Client: The target is EthD, a bacterial protein associated with ethyl tert-butyl ether degradation. Its site combines a helical surface with a neighbouring strand.

Target sequence: MPMTLQVLYPTEGGTSFDYAYYTGKHMEIVTEHMSAHFDSVLVTRGLAGGPDTPPGFHAVATFTFADQAALDACLAAAGPAVGDIPNFYSGQPQMLIGEQIG

Starting nanobody, numbered sequentially: QVQLQESGGGLVQAGGSLRLSCAASERISSFDLMGWYRQAPGKEREFVATITSSGLTDYADSVKGRFTISRDNAKNTVYLQMNSLKPEDTAVYYCAAWDFGSRRILDYWGQGTQVTVSS

In silico complex, binder last:
């Protein structure tokens, strides 16, 4: 069963987000330590909540995995990436673990 | 209130060894990940080593083969054994812990302990 991990970076509380660092150095760390375990990652910059509404999230990363075991292994390897979060985001990200249903 | 307290830092000559300890106020088995980071003056905080609740370890390339992270659940403590120390290992070393189990990625950090390696 294909699994997903989403990491969401809320704007709530007036948090700051460094997009250049995130797409550069942070994604290098993610690739180096975690890419053996995920099949793909999609990173989205928040532009709006609805057409005329400010975004609720600075960014969202969506990782896909072949199965639960791959997701578990990826989380076990996430230390370097999660420890790097303070270098680009001033808040605490949200996490959603899911399964692909469409 | 999660509290992490480092100890074991100090001054040591190059080639020497130190063991850092990180005592937690909560059971360390409740964290998904614990680890050590370090920050030298004027530099960014950098990854040193992590250990999962199941005992899986990961290390920065610069410390592989010289440093060993371990955990003792009974003593509620994570250790960093540092061997063959070099002047470039000089930094404040921080213990950190992460909890992935509450909707947010929660992080906790200690106050840091100074390690100074003289040539």
């Amino acid at each position: 069963m294909p699994m997903t991990l989403q990491v969401l970076y809320p704007t709530e509380g007036g948090t700051s987000f460094d997009y250049a660092y995130y797409t550069g150095k942070h994604m290098e760390i993610v690739t180096e330590h975690m890419s053996a375990h995920f099949d793909s990652v999609l990173v989205t910059r928040g532009l709006a909540g609805g057409p005329d509404t400010p975004p609720g999230f600075h960014a969202v990363a969506t990782f896909t995995f072949a199965d639960q075991a791959a997701l578990d292994a990826c989380l076990a390897a996430a230390g370097p990436a999660v420890g790097d979060i303070p270098n680009f985001y001033s808040g605490q990200p949200q996490m959603l673990i899911g399964e692909q249903i469409g | 209130q999660v509290q992490l307290q480092e100890s074991g830092g100090g001054l040591v000559q190059a080639g020497g060894s130190l063991r850092l300890s990180c005592a937690a106020s909560e059971r360390i088995s409740s964290f998904d990940l614990m680890g050590w980071y370090r920050q030298a003056p004027g530099k960014e905080r950098e990854f040193v080593a992590t250990i999962t609740s199941s005992g899986l370890t990961d290390y920065a390339d610069s410390v592989k083969g010289r440093f060993t992270i371990s955990r003792d659940n009974a003593k509620n403590t994570v250790y960093l054994q540092m061997n063959s120390l070099k002047p470039e290992d000089t930094a404040v070393y921080y213990c950190a812990a992460w909890d992935f189990g509450s909707r947010r990625i929660l992080d906790y950090w200690g106050q840091g302990t100074q390690v100074t390696v003289s040539s």

Consultant: All the structures and binding effects here are computed, not measured.

Client: The first candidate changes L to I at position 56 and D to I at position 58, in CDR2. L56 rests on target A76, while D58 grazes target H33 and P80. Is the binder stickier?

Consultant: Yes, it is predicted to be stickier, and both changes enter the running best. I56 only brushes target A76, but I58 settles against A77, and contacts appear elsewhere with target Y21, G83 and Q92. A nonpolar residue plausibly suits that helix better than aspartate, though neither change is isolated.

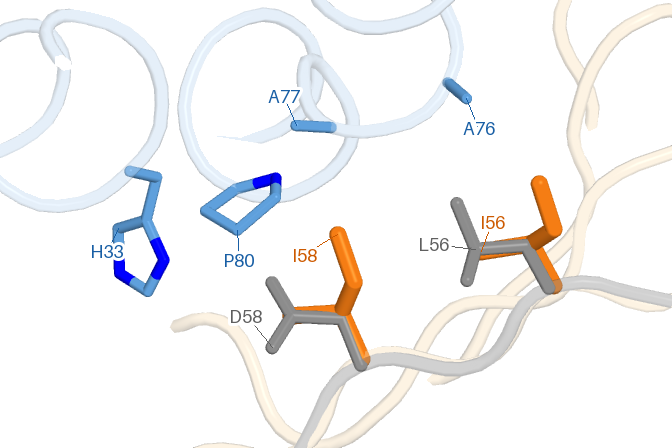
Changes to I at positions 56 and 58 near target A76, A77 and P80, with old side chains gray, new ones orange and target residues blue. Only one of the repeated predictions is pictured each time, with dashes for its possible hydrogen bonds; some don't hold up in repeat predictions, and the text doesn't count them.

Client: T50 lies against target G79. Which way does T to N at position 50 shift affinity?

Consultant: Downward; predicted affinity drops. N50 still meets target G79, but binder W109 leaves target G83. The more polar amide may fit less comfortably there.

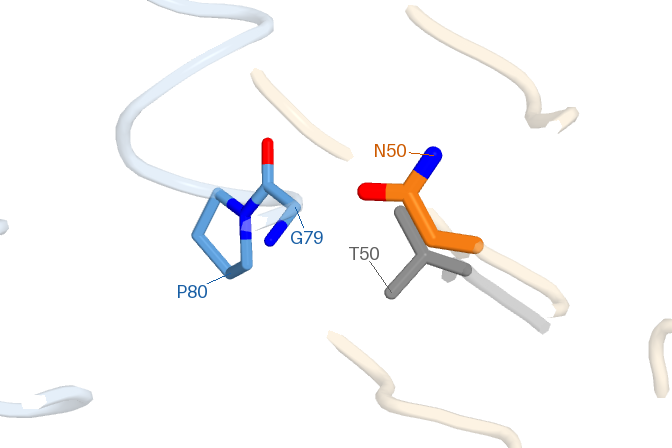
T to N at position 50, beside target G79 and P80.

Client: T52 touches target A76. Would T to Y at position 52 make a poorer binder?

Consultant: Yes, a far poorer one is predicted, with no reliable placement on the target. The ring is probably too bulky so near the helix.

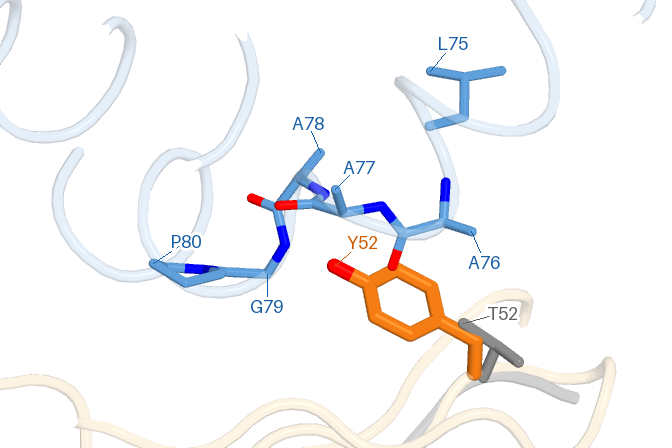
T to Y at position 52, overlaid on the earlier pose beside target L75 to P80.

Client: Does T to N at position 50 with F to Y at position 100 weaken binding? T50 meets target G79, and F100, in CDR3, meets target V82 and M95.

Consultant: Yes, predicted binding weakens greatly. N50 has no stable contact, and Y100 trades target M95 for L75. Hydrogen bonds to target M95 and Q92 disappear. The added hydroxyl may suit this greasy patch poorly, compounding the cost of N50.

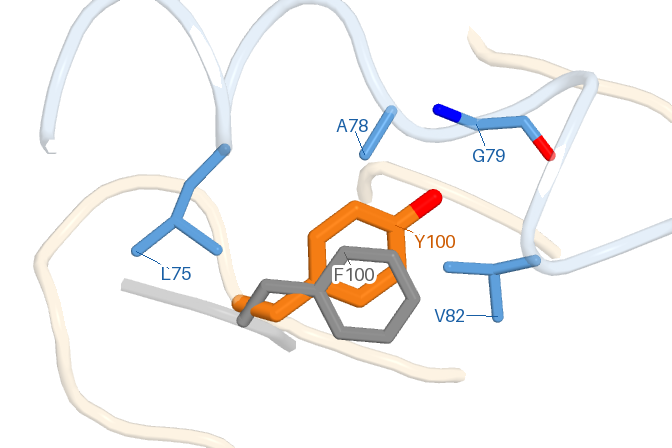
F to Y at position 100 near target L75 and V82, with the old binder overlaid on the new pose.

Client: R103 hydrogen-bonds to target M95, backbone to backbone. What happens with R to Y at position 103?

Consultant: Little change in binding is expected. Y103 keeps that bond, which needs no particular side chain. The running best stays.

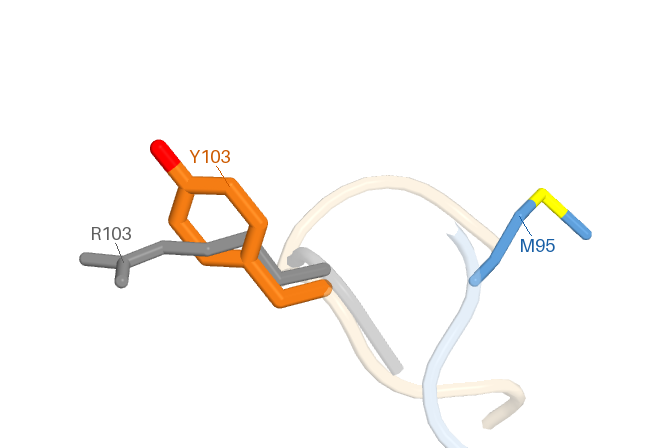
R to Y at position 103, beside target M95.

Client: At that same backbone contact, does R to G at position 103 make the binder stickier?

Consultant: Yes, stickier in the prediction, so G103 is carried forward. The bond to target M95 persists, although binder D107 loses its bond to target Q92. The contacts don't explain the gain; glycine may let the loop turn more easily.

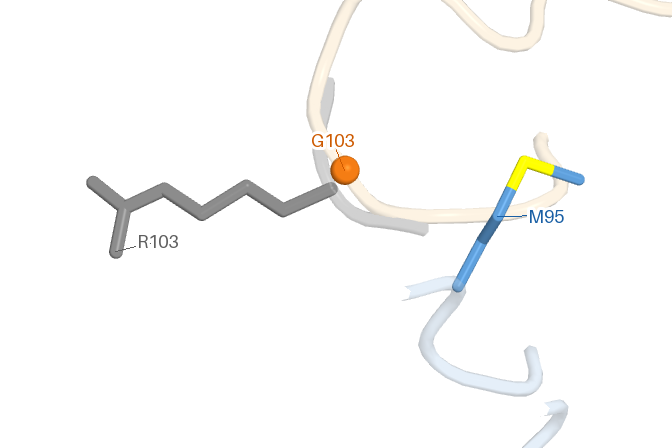
R to G at position 103, beside target M95.

Client: W98, in CDR3, covers target V82 and G83. Where does W to F at position 98 move affinity?

Consultant: Sharply upward, by prediction, and F98 joins the running best. It covers the same residues, while binder L33 now reaches target A78 and G79. The smaller ring probably lets the helix sit closer while preserving nonpolar contact.

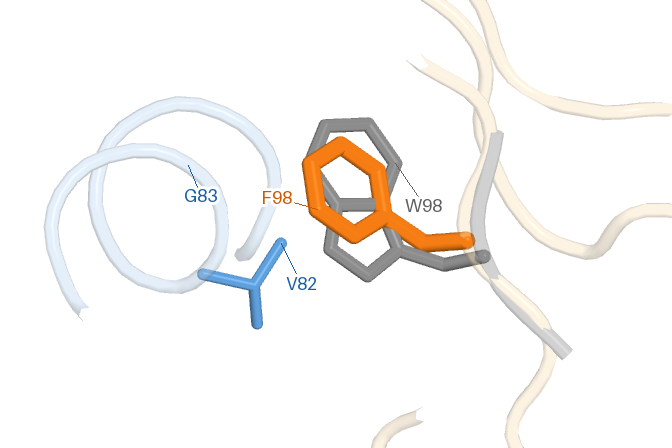
W to F at position 98, beside target V82 and G83.

Client: L106 now only skims target Q92. Would L to T at position 106 make a poorer binder?

Consultant: No, it is modelled as about equally good, and is not kept. T106 also skims that glutamine, suggesting little depends on this side chain.

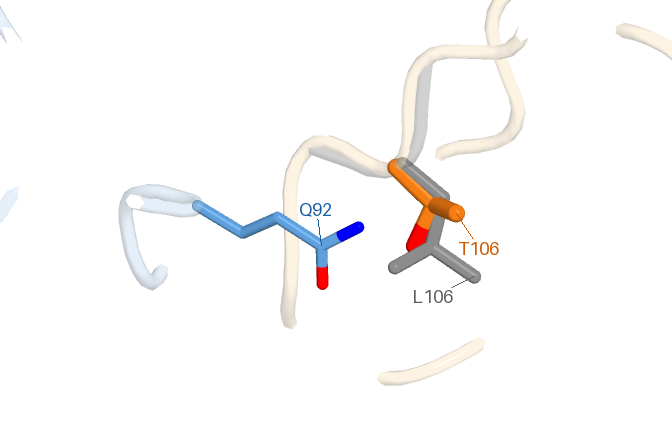
L to T at position 106, beside target Q92.

Client: R104 hydrogen-bonds to the backbone of target Q92 and leans on Q94. Does R to Q at position 104 weaken binding?

Consultant: No, predicted binding looks unaffected, and the running best stands. Q104 only grazes target Q92 through M95, so arginine's contacts seem to add little.

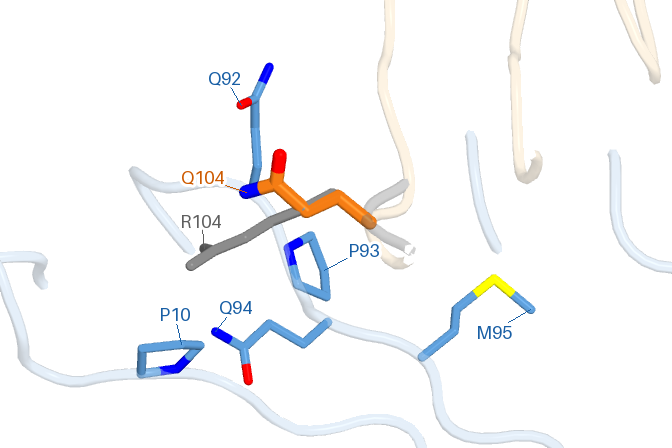
R to Q at position 104, near target Q92 to M95.

Client: Suppose a candidate has F to V at position 100 and R to N at position 104. F100 touches target V82 and M95, and R104 touches target Q92 and Q94. What happens?

Consultant: Binding is expected to weaken greatly. V100 retains only target M95, N104 makes glancing contacts, and binder L33 leaves target A78. Valine may be too short to span the patch, but the two effects cannot be separated.

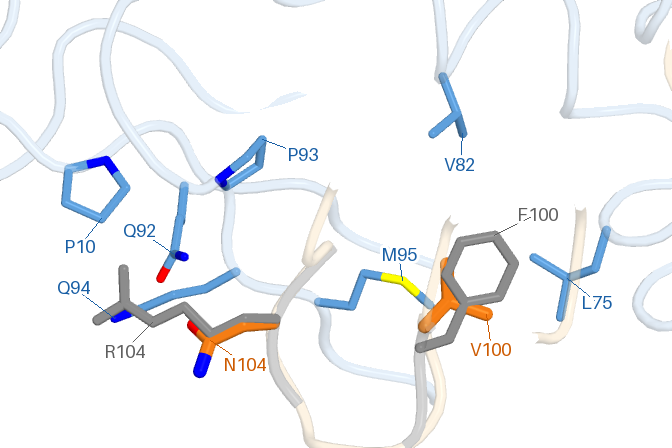
F to V at position 100 and R to N at position 104, near target V82, Q94 and M95.

Client: In the running best, I58 rests on target A77 and P80, and D107 again hydrogen-bonds to target Q92. Do I to V at position 58 and D to E at position 107 make it stickier?

Consultant: No, it is predicted to be less sticky. V58 loses target A77, E107 swaps its hydrogen bond for contact with target P86, and binder L33 leaves target A78. Side-chain length may matter at either position.

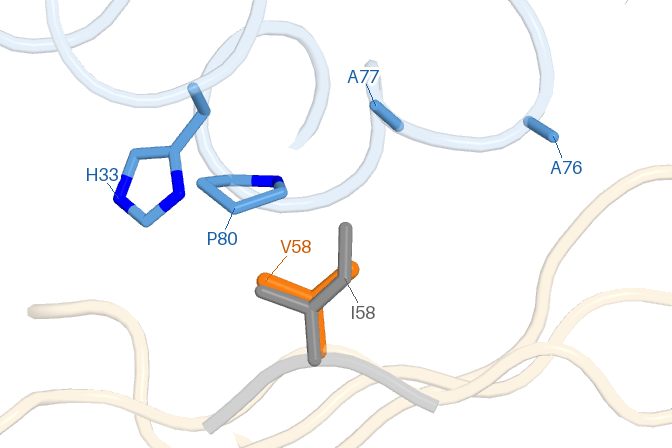
I to V at position 58, near target A77 and P80.

Client: F98 covers target V82 and G83, while D107 bonds to target Q92. Which way do F to Q at position 98 and D to Q at position 107 shift affinity?

Consultant: Computed affinity falls. Q98 and Q107 hydrogen-bond to the target backbone at G79 and V82 respectively, but binder L33 leaves the helix and I58 loses target P80. The new polar bonds apparently fail to repay the lost packing.

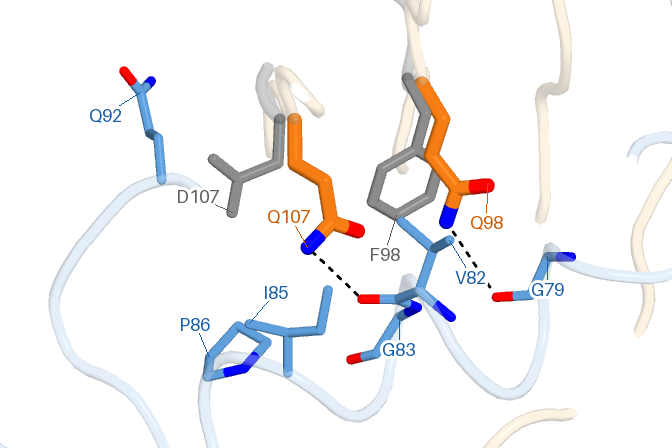
Changes to Q at positions 98 and 107, near target G79, V82 and Q92.

Client: Given L106's faint contact with target Q92, would L to I at position 106 make a poorer binder?

Consultant: No, it is predicted to be about as good as before. I106 sits more firmly against that glutamine without evident benefit, so L106 stays.

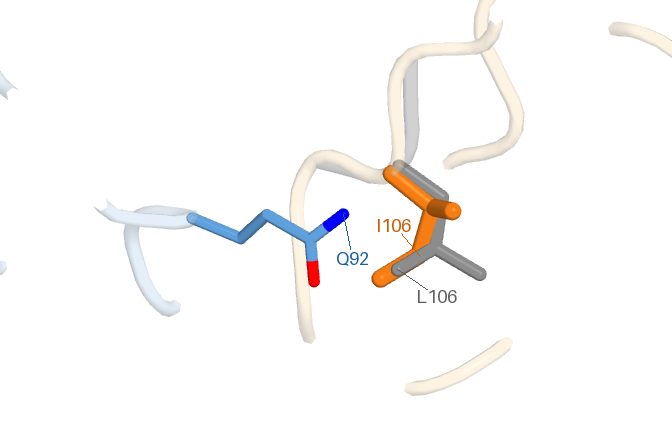
L to I at position 106, beside target Q92.

Client: G103 pairs with the backbone of target M95. Does G to D at position 103 weaken binding?

Consultant: No, modelled binding looks unaffected, and G103 stays. The bond survives, binder F100 gains target L75, and binder I105 loses target I85. Aspartate, like glycine, suits tight turns, which may be why both fare better here than arginine or tyrosine.

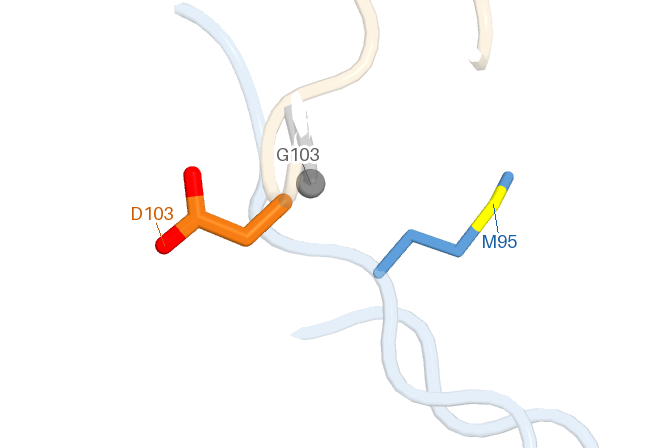
G to D at position 103, beside target M95.

Client: What would R to S at position 104 do, given arginine's contacts with target Q92 and Q94?

Consultant: Very little to predicted binding, so it is not adopted. S104 brushes target P93 through M95, and binder I105 loses target I85. Again, the long charged side chain seems dispensable.

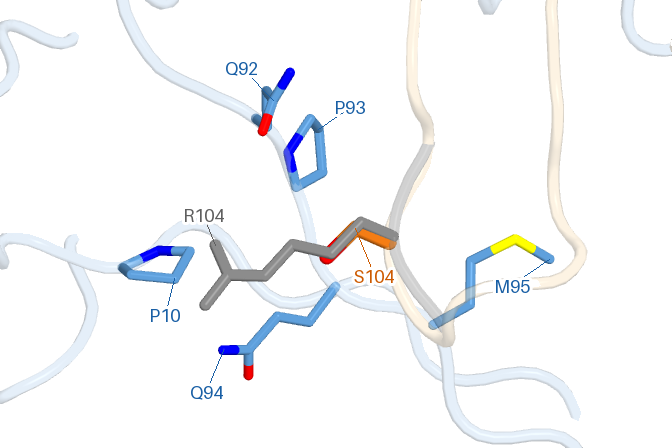
R to S at position 104, near target Q92 to M95.

Client: F100 and I105 both touch target V82 and M95, and I105 also meets target I85 and P93. Do F to I at position 100 and I to V at position 105 make the binder stickier?

Consultant: No, less sticky by prediction. I100 moves to target L75, while V105 keeps its backbone bond to target P93 but loses I85. The smaller residues probably fill this hydrophobic patch less well, though either could be responsible.

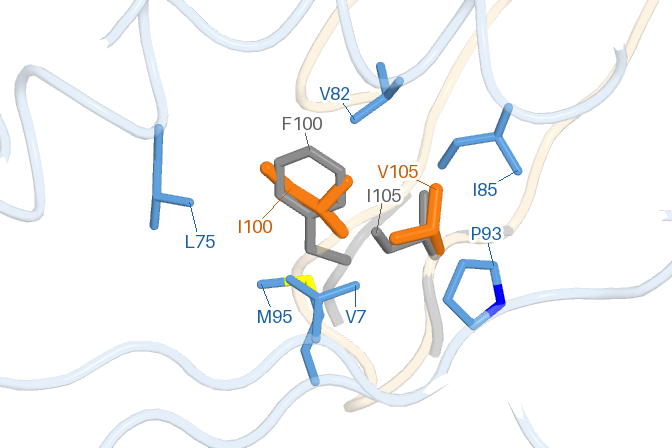
F to I at position 100 and I to V at position 105, near target V82, I85 and M95.

Client: I58 contacts target A77 and P80, and G103 bonds to target M95. Where do I to N at position 58 and G to P at position 103 take affinity?

Consultant: Steeply downward, in the prediction. P103 keeps the backbone bond, but N58 only grazes the target, binder L33 leaves the helix, and I105 loses target V82. Lost nonpolar contact, a stiffened loop or both may be the cause.

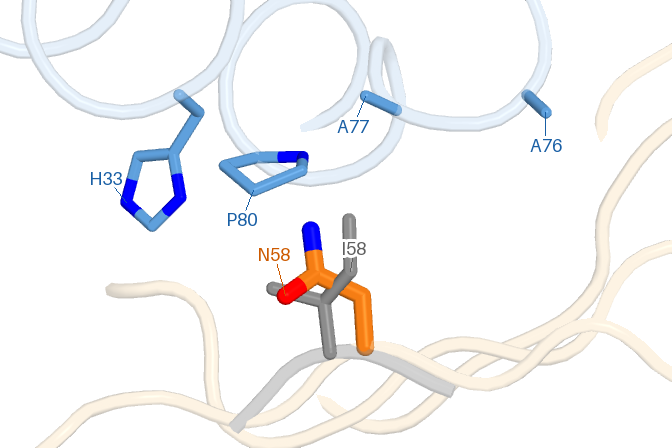
I to N at position 58, near target H33, A77 and P80.

Client: Which design is best overall?

Consultant: The one with L to I at position 56, D to I at position 58, W to F at position 98 and R to G at position 103. It is predicted to bind far better than the start, with a confidently modelled interface.

Final sequence: QVQLQESGGGLVQAGGSLRLSCAASERISSFDLMGWYRQAPGKEREFVATITSSGITIYADSVKGRFTISRDNAKNTVYLQMNSLKPEDTAVYYCAAFDFGSGRILDYWGQGTQVTVSS

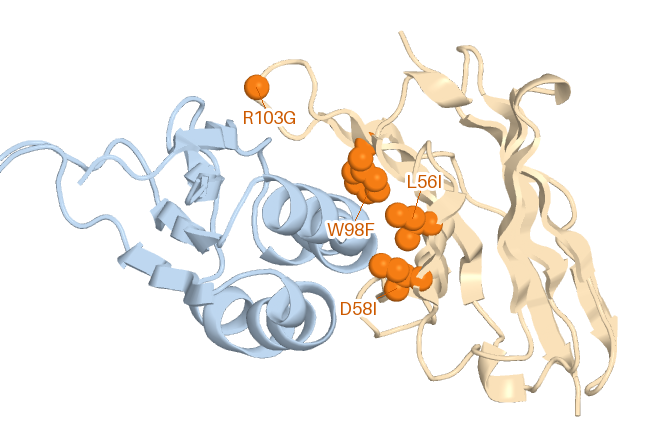
The final complex, with the target pale blue, the binder pale orange and changed side chains as orange spheres.

Client: What does this target want from a binder?

Consultant: The predictions favor well-sized nonpolar side chains along target A76 to I85: isoleucine at binder position 58, phenylalanine rather than tryptophan at 98, and F100 and I105 bridging target V82 and M95. Of these, only position 98 is changed in isolation. Binder L33, Y37, F47 and W109 support that surface.

Along the strand, they favor backbone hydrogen bonds from binder positions 103 and 105, with glycine or aspartate at 103, and D107 reaching target Q92 nearby. Positions 104 and 106 tolerate variety. They disfavor a bulky ring at 52, asparagine at 50, and combinations that shrink the favored residues at 58, 98, 100 and 105 or make them polar.